# Editing a nanobody against an Hpt domain

The target is an Hpt domain-containing protein from Hymenobacter. Every complex here is a computed model, and every binding outcome is a prediction drawn from those models.

Target sequence: MNPQFFIRPSSMHIGQLITATMGPPAPVHYDFSGLGKLAHDAGFVREIQHMFIDRVPGQLVQLETAIEAGDWTSIAHQAHSLKATFGNLCIEPGLGLLKEMEVIAYQHRDKLELRAILLGVAEAAEAVLGIFRQELGRAA

Starting nanobody: QVQLQESGGGLVQAGGSLRLSCAASGNTFSLYVMGWYRQAPGKEREFVAAIATSGITIYADSVKGRFTISRDNAKNTVYLQMNSLKPEDTAVYYCASLSSKYWGQGTQVTVSS

The predicted pose of the binder on its target:
Amino acid sequence: MNPQFFIRPSSMHIGQLITATMGPPAPVHYDFSGLGKLAHDAGFVREIQHMFIDRVPGQLVQLETAIEAGDWTSIAHQAHSLKATFGNLCIEPGLGLLKEMEVIAYQHRDKLELRAILLGVAEAAEAVLGIFRQELGRAA
Amino acid sequence: QVQLQESGGGLVQAGGSLRLSCAASGNTFSLYVMGWYRQAPGKEREFVAAIATSGITIYADSVKGRFTISRDNAKNTVYLQMNSLKPEDTAVYYCASLSSKYWGQGTQVTVSS
């Protein structure tokens, strides 16, 4: 079954945003300072970049699915997991958005709010993915 | 640090139109996802619409087809064009940064029957 089922071609579907070809990237901050001395180890940094590329798109699709299903427990779990990843790479704005997503899930608030917040997370993730893919393409 | 200032509220007859503006100040990351909420007397604040930096939008079902959110990133300004207004749209409308959890002071919209 295709988890990226599209109901409308209006670019409202988060899965389409994170798996489509690149448009102009949204502004984003990231750094490797959380890796300590390993931030200067090019091989280790490439491993971290590969892990991000391999895992984050699927995590965002899973989060979108949980939001559409109203599965508050899964939303909180997925947001928490992504929060750890974004925090380790010091990604802004994404970390604050993911923290708020957890709060909304815990409070069983508004699904439309969650969709709006996920949109910002996906745009930040897409920008970082684009940078990492380009950097790894040059190194290859 | 985010500051949000709404304007454009007022009294309008049912079926009329009104355009709200939100002048925002803050860094790019704090203004990533902007939106509008509203609160009618005796009711909880409710989501109206949101717009991401890319221009992708989300609307509450109650306003789809009547309201349009837009943004001018160069001016850090967000707009809500409200058409075909109904008395049920009467509320205080708040501009918000969903990215940074800041809210404006609100602007009153009153739709007379």
């Amino acid at each position: 079954m295709n988890p990226q089922f599209f109901i409308r071609p209006s670019s409202m579907h988060i899965g389409q945003l994170i798996t489509a070809t690149m448009g102009p990237p949204a502004p984003v901050h990231y750094d490797f300072s959380g890796l300590g001395k390993l931030a200067h180890d090019a091989g280790f940094v490439r491993e971290i970049q590969h892990m991000f590329i391999d895992r984050v798109p699927g995590q965002l699709v899973q989060l979108e699915t949980a939001i559409e299903a109203g599965d508050w427990t899964s939303i909180a779990h997925q947001a928490h997991s992504l929060k750890a990843t974004f925090g380790n790479l010091c990604i802004e704005p994404g970390l604050g958005l993911l923290k708020e997503m957890e709060v909304i899930a815990y409070q069983h608030r508004d699904k439309l709010e969650l969709r709006a917040i996920l949109l910002g997370v996906a745009e930040a993730a897409e920008a970082v993915l684009g940078i990492f893919r380009q950097e790894l393409g040059r190194a290859a | 640090q985010v500051q949000l200032q709404e304007s454009g509220g007022g009294l309008v007859q049912a079926g009329g139109s009104l355009r709200l503006s939100c002048a925002a100040s803050g860094n790019t990351f704090s203004l990533y996802v902007m939106g509008w909420y509203r609160q009618a007397p005796g009711k909880e604040r409710e989501f109206v619409a949101a717009i991401a930096t890319s221009g992708i939008t989300i609307y509450a079902d109650s306003v789809k087809g009547r309201f349009t959110i837009s943004r001018d990133n160069a001016k850090n300004t967000v707009y809500l064009q409200m058409n075909s207004l109904k008395p049920e749209d009467t509320a205080v409308y708040y501009c918000a940064s969903l990215s940074s959890k800041y809210w404006g002071q609100g602007t009153q919209v009153t739709v007379s029957s």

Numbering runs sequentially along each chain, not by an antibody scheme.

The nanobody's CDR1 lies against a target loop, with binder F29 and Y32 flanking target P27 and P93. Binder V33, F47, I56, I58 and L98 cover the helical target surface from L112 to L119. Three target glutamates have polar partners: E113 meets binder Y37, E123 meets binder S54, and E100 meets binder K101.

## F29M

Problem: What happens when methionine replaces this CDR1 phenylalanine?

Solution: The modelled interface holds about level, and F29 stays. The ring touches target P27, V28, H29, E92 and P93, and methionine keeps all but E92. A long, flexible hydrophobic chain apparently covers much the same surface.

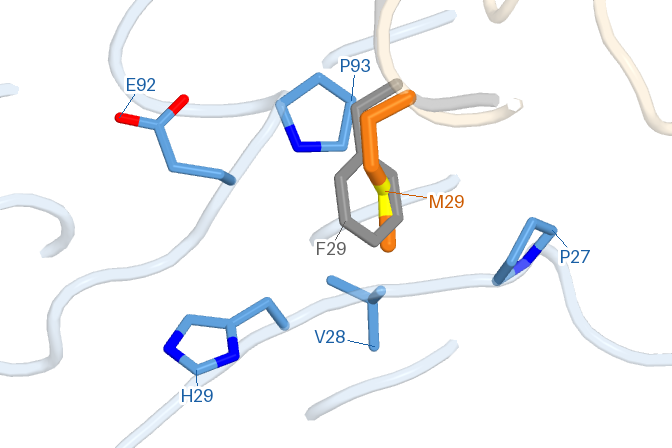
F29M beside target P27, V28, H29, E92 and P93, with the old side chain gray, the new one orange and target residues blue. Each close-up shows one of several predicted models, with close polar atoms joined by dashes; the discussion ignores those that don't recur across predictions.

## F29S

Problem: How does a small, polar serine fare there?

Solution: The modelled interface deteriorates. Serine only grazes target P27, which binder T28 also leaves. New hydrogen bonds from binder T53 to target E123 seemingly cannot repay the lost packing.

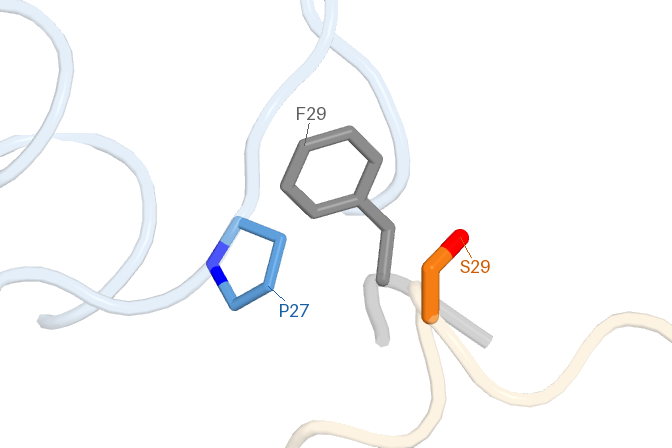
F29S near target P27, with the old binder overlaid on the new pose.

## S54N

Problem: What does asparagine do at this CDR2 position?

Solution: With this edit, the modelled interface deteriorates. Like serine, asparagine hydrogen-bonds to target E123 through both backbone and side chain, and it adds packing there. The contacts do not explain the decline.

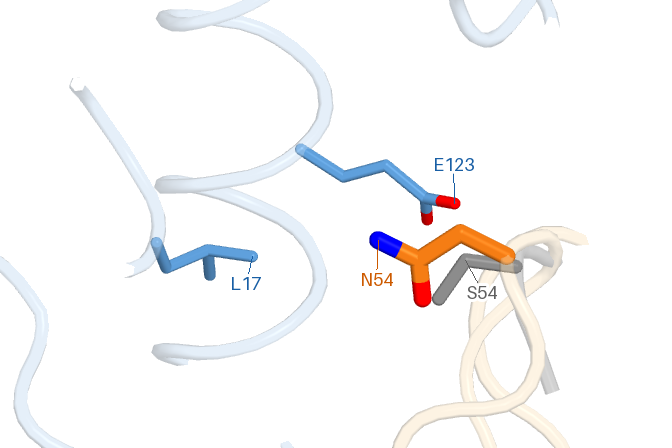
S54N with target L17 and E123.

## T28H+S54N

Problem: What if that asparagine comes with a histidine in CDR1?

Solution: The modelled interface again deteriorates. Histidine rests against target P27 as threonine does, while binder N54 lacks the side-chain hydrogen bond to target E123. Since S54N is unfavorable alone, histidine cannot be assigned the blame.

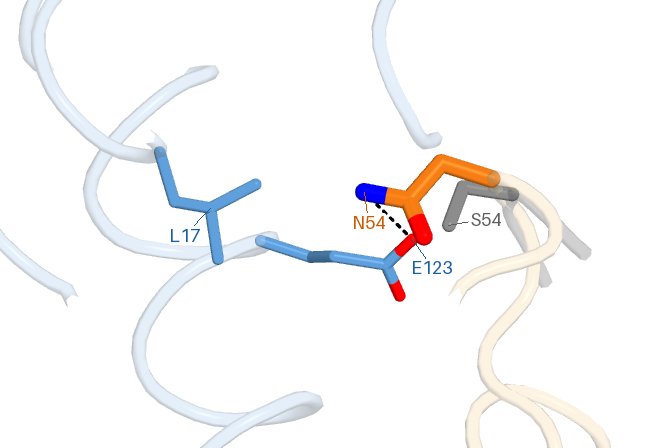
The S54N edit of this pair, with target L17 and E123.

## F29L

Problem: How does leucine compare with the CDR1 phenylalanine?

Solution: This mutant's modelled interface deteriorates. Leucine makes no lasting contact, and binder T28 and Y32 both lose target P27. Given methionine's result, reach and shape probably matter as well as hydrophobicity.

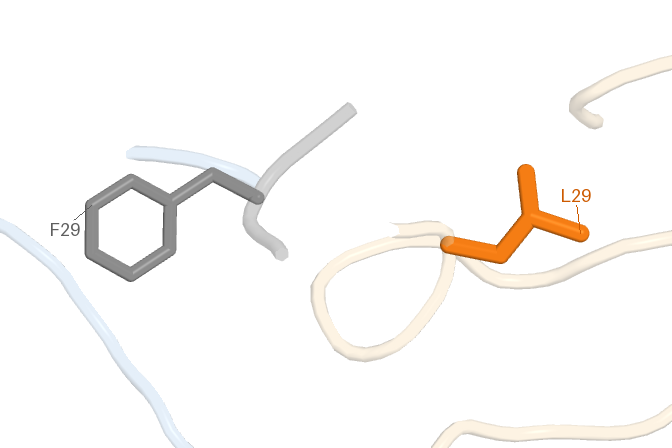
F29L, with the old binder overlaid on the new pose and no target residue near enough to draw.

## F29Y+A50L

Problem: What follows from tyrosine in CDR1 plus leucine in CDR2?

Solution: The modelled interface deteriorates sharply, leaving no reliable binding arrangement. The added hydroxyl may disturb the fit near target P27, or leucine may crowd target A116, which alanine only brushes. The pair cannot separate these possibilities.

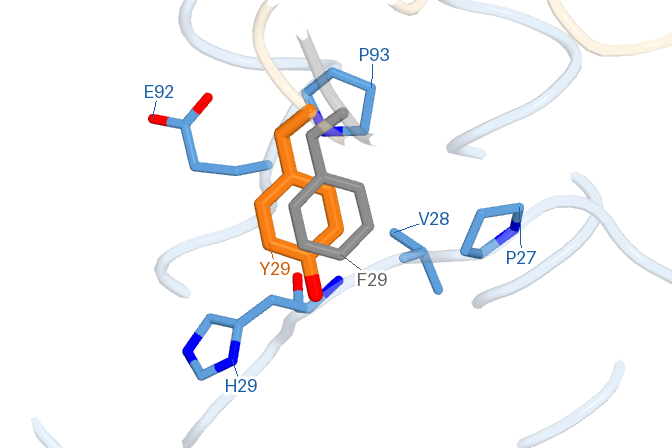
The F29Y edit, with target P27, V28, H29, E92 and P93.

## S99R

Problem: What does arginine bring to this CDR3 position?

Solution: It makes the modelled interface deteriorate. Serine skims target L97, whereas arginine lies against target G96 and L97 and forms a salt bridge with target E92. These added contacts leave the decline unexplained.

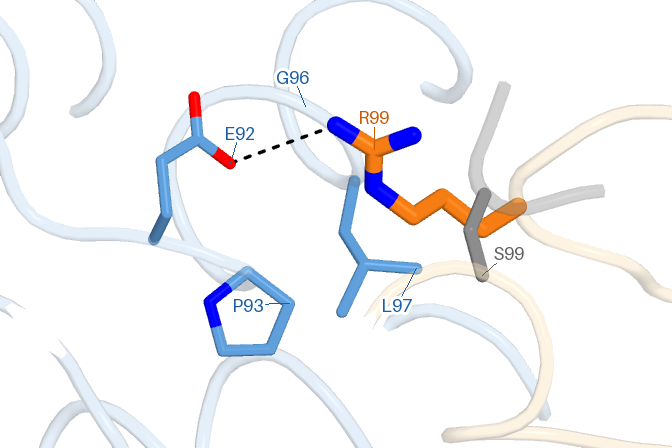
S99R with target E92, P93, G96 and L97.

## Y32L+V33I

Problem: How do two aliphatic replacements in CDR1 fare?

Solution: The modelled interface deteriorates severely, and the nanobody cannot be placed with confidence. Tyrosine spans target A26, P27, P93, G120 and E123 and hydrogen-bonds to the P27 backbone, a bond leucine's side chain cannot make. Isoleucine also adds bulk beside target A116, so either edit could be responsible.

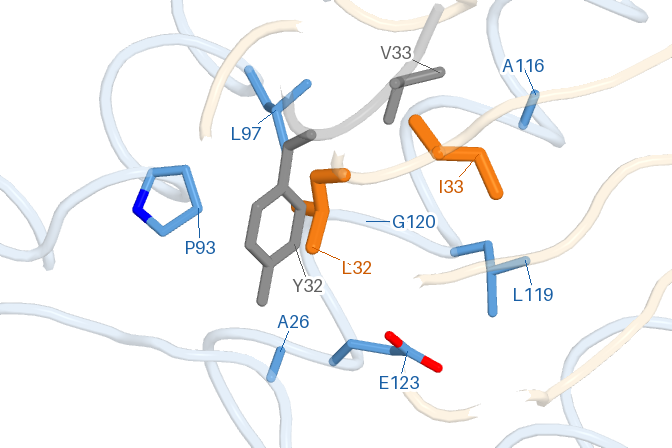
Y32L+V33I with target A26, P93, L97, A116, L119, G120 and E123.

## I58Y

Problem: What happens when this CDR2 isoleucine becomes aromatic?

Solution: A large deterioration of the modelled interface follows, with no dependable pose. Isoleucine sits against target R115, A116 and L119, where tyrosine is plausibly too bulky.

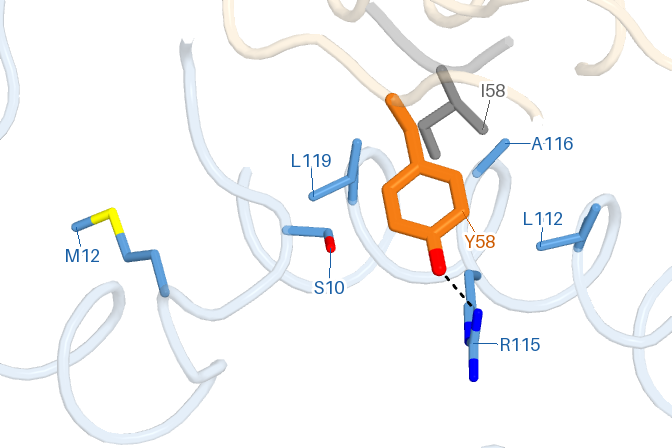
I58Y with target S10, M12, L112, R115, A116 and L119.

## V33S

Problem: What is the effect of serine in place of this CDR1 valine?

Solution: The modelled interface deteriorates steeply, and the docking becomes uncertain. Valine covers target A116. Serine is smaller and polar, so it probably removes an important nonpolar contact.

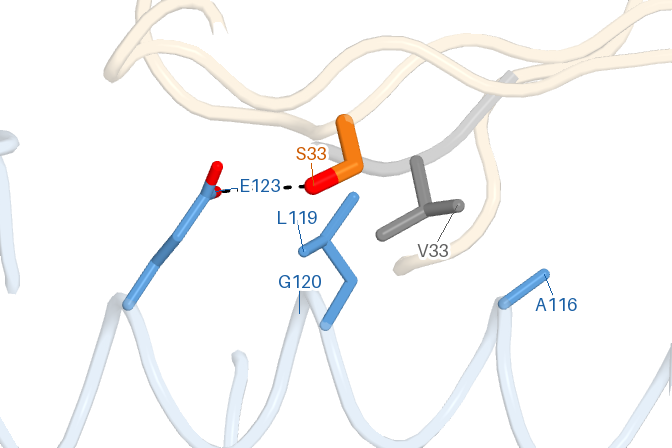
V33S with target A116, L119, G120 and E123.

## T53Y

Problem: How does tyrosine compare with this CDR2 threonine?

Solution: The modelled interface improves, and this mutant becomes the best design so far. Threonine only brushes target A26, P27 and E123. Tyrosine settles against A26 and P27, and its backbone hydrogen-bonds to E123. That bond also appears in unsuccessful mutants, so the ring's packing is the likelier cause.

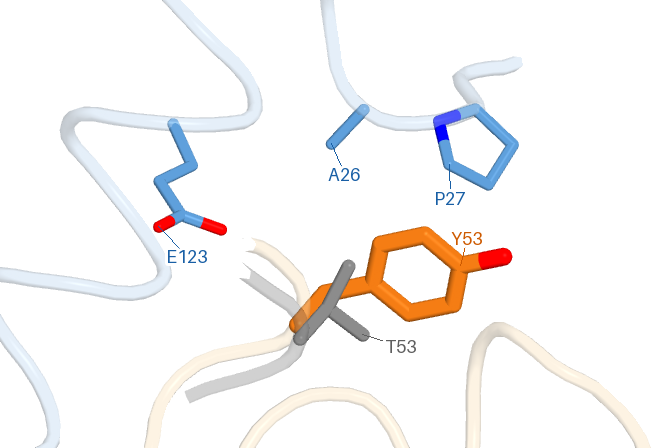
T53Y with target A26, P27 and E123.

## I58V

Problem: With Y53 in place, what does trimming this CDR2 isoleucine to valine do?

Solution: The modelled interface is essentially unchanged, and I58 stays. Valine still meets target R115, A116 and L119, suggesting that a compact branched chain suffices.

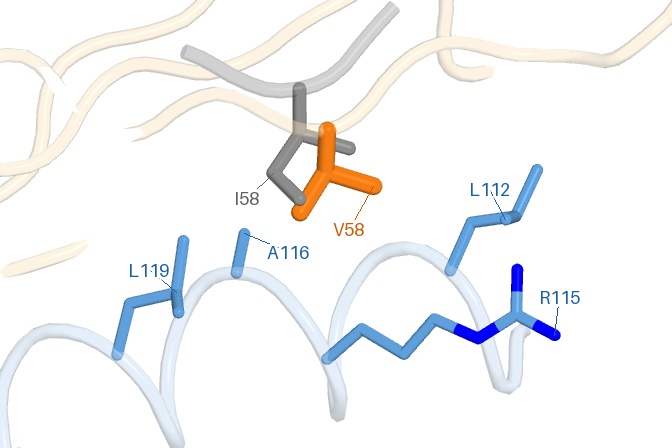
I58V with target L112, R115, A116 and L119.

## S54P+S99G

Problem: What comes of proline in CDR2 and glycine in CDR3?

Solution: Together they make the modelled interface deteriorate greatly. Proline has neither a hydroxyl nor a backbone NH, and the hydrogen bonds from binder positions 53 and 54 to target E123 vanish. Glycine removes little direct contact near target L97. Proline is the likelier cause, though it is not tested alone.

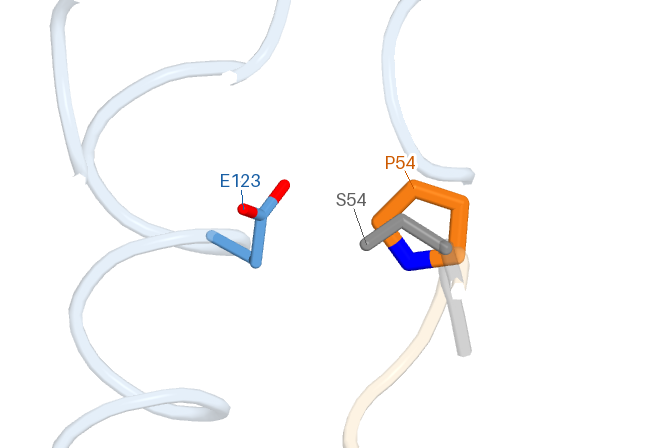
The S54P edit, with target E123.

## T28P+G55L

Problem: How does the design respond to proline in CDR1 and leucine in CDR2?

Solution: Its modelled interface deteriorates. Proline gives up threonine's contact with target P27, and leucine, like glycine, finds no stable partner. Both edits restrict the backbone, so either might distort its loop.

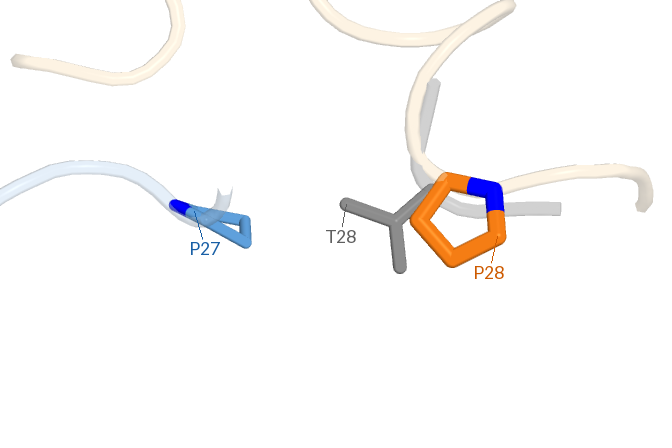
The T28P edit, with target P27.

## K101R

Problem: What changes when arginine replaces this CDR3 lysine?

Solution: Little changes in the modelled interface, and K101 stays. Both residues lie against target E100 and form a salt bridge with it, so either long cation seems to serve.

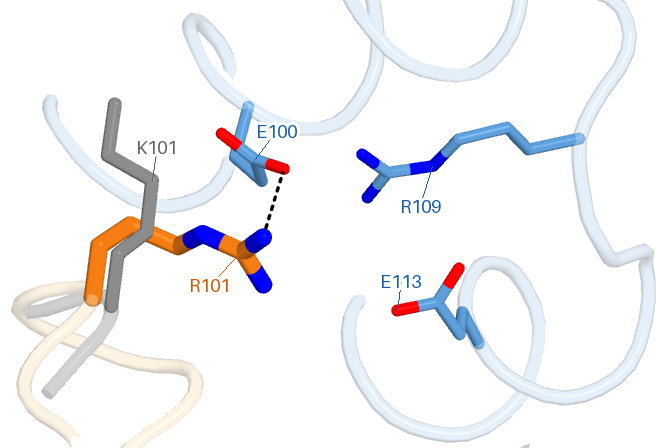
K101R with target E100, R109 and E113.

## A52S+S54R

Problem: What do serine and arginine do on either side of binder Y53?

Solution: The modelled interface improves, giving a new best design so far. Where alanine only skims target L119 and E123, serine contacts L119 and hydrogen-bonds to E123. Arginine loses the old serine's side-chain bond to E123 but keeps the backbone bond. It also touches target A26, hydrogen-bonds to the backbone of target M22, G23 and P24, and forms a salt bridge with target E126. Its length and charge plausibly reach partners that serine and asparagine cannot, but the credit belongs to the pair.

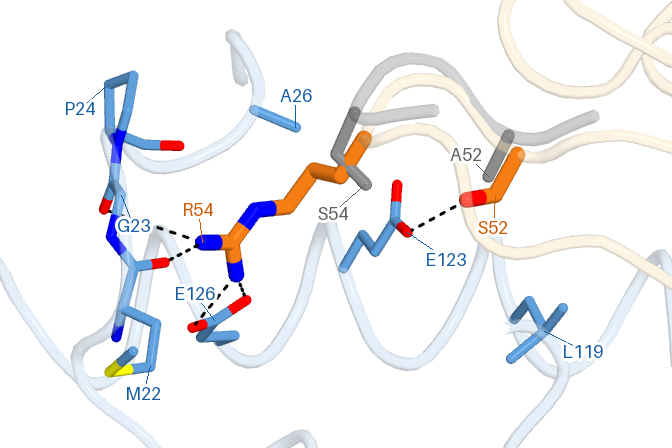
A52S+S54R with target M22, G23, P24, A26, L119, E123 and E126.

## F29S+K101G

Problem: With that CDR2 carried forward, how do serine in CDR1 and glycine in CDR3 fare?

Solution: The modelled interface deteriorates. Serine again abandons most of the ring's contacts around target P27, and glycine removes the salt bridge to target E100. F29S is unfavorable alone in the starting design, so the cost of K101G is unknown.

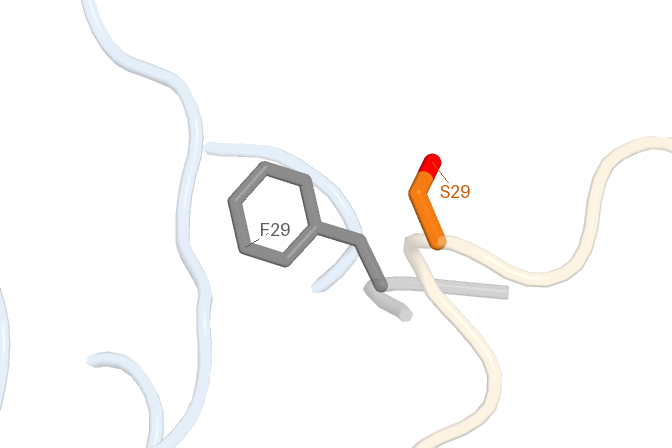
The F29S edit, with the old binder overlaid on the new pose and no target residue near enough to draw.

## The resulting design

The overall best carries A52S+T53Y+S54R, all in CDR2. Its modelled interface is greatly improved over the start and is predicted with confidence.

Final nanobody: QVQLQESGGGLVQAGGSLRLSCAASGNTFSLYVMGWYRQAPGKEREFVAAISYRGITIYADSVKGRFTISRDNAKNTVYLQMNSLKPEDTAVYYCASLSSKYWGQGTQVTVSS

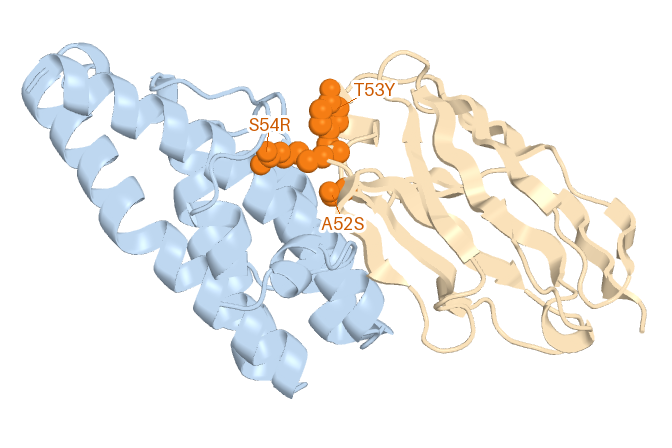
The final complex, with the target pale blue, the binder pale orange and the changed side chains as orange spheres.

## What this target wants

Around target A26, P27 and P93, the predictions favor broad side chains: binder F29, Y32 and Y53, with methionine an acceptable substitute at 29. Along target A116 and L119, they favor compact hydrophobic residues, with valine at binder 33 and isoleucine or valine at 58.

For the target's glutamates, the preferred design pairs binder S52 and the backbone at 53 and 54 with E123, binder R54 with E126, and binder Y37 with E113. Lysine or arginine at binder 101 suits target E100.

The predictions argue against serine or leucine at binder 29, serine at 33, tyrosine at 58, arginine at 99, and asparagine or probably proline at 54. As S54N and S99R show, extra contacts alone do not ensure stronger predicted binding.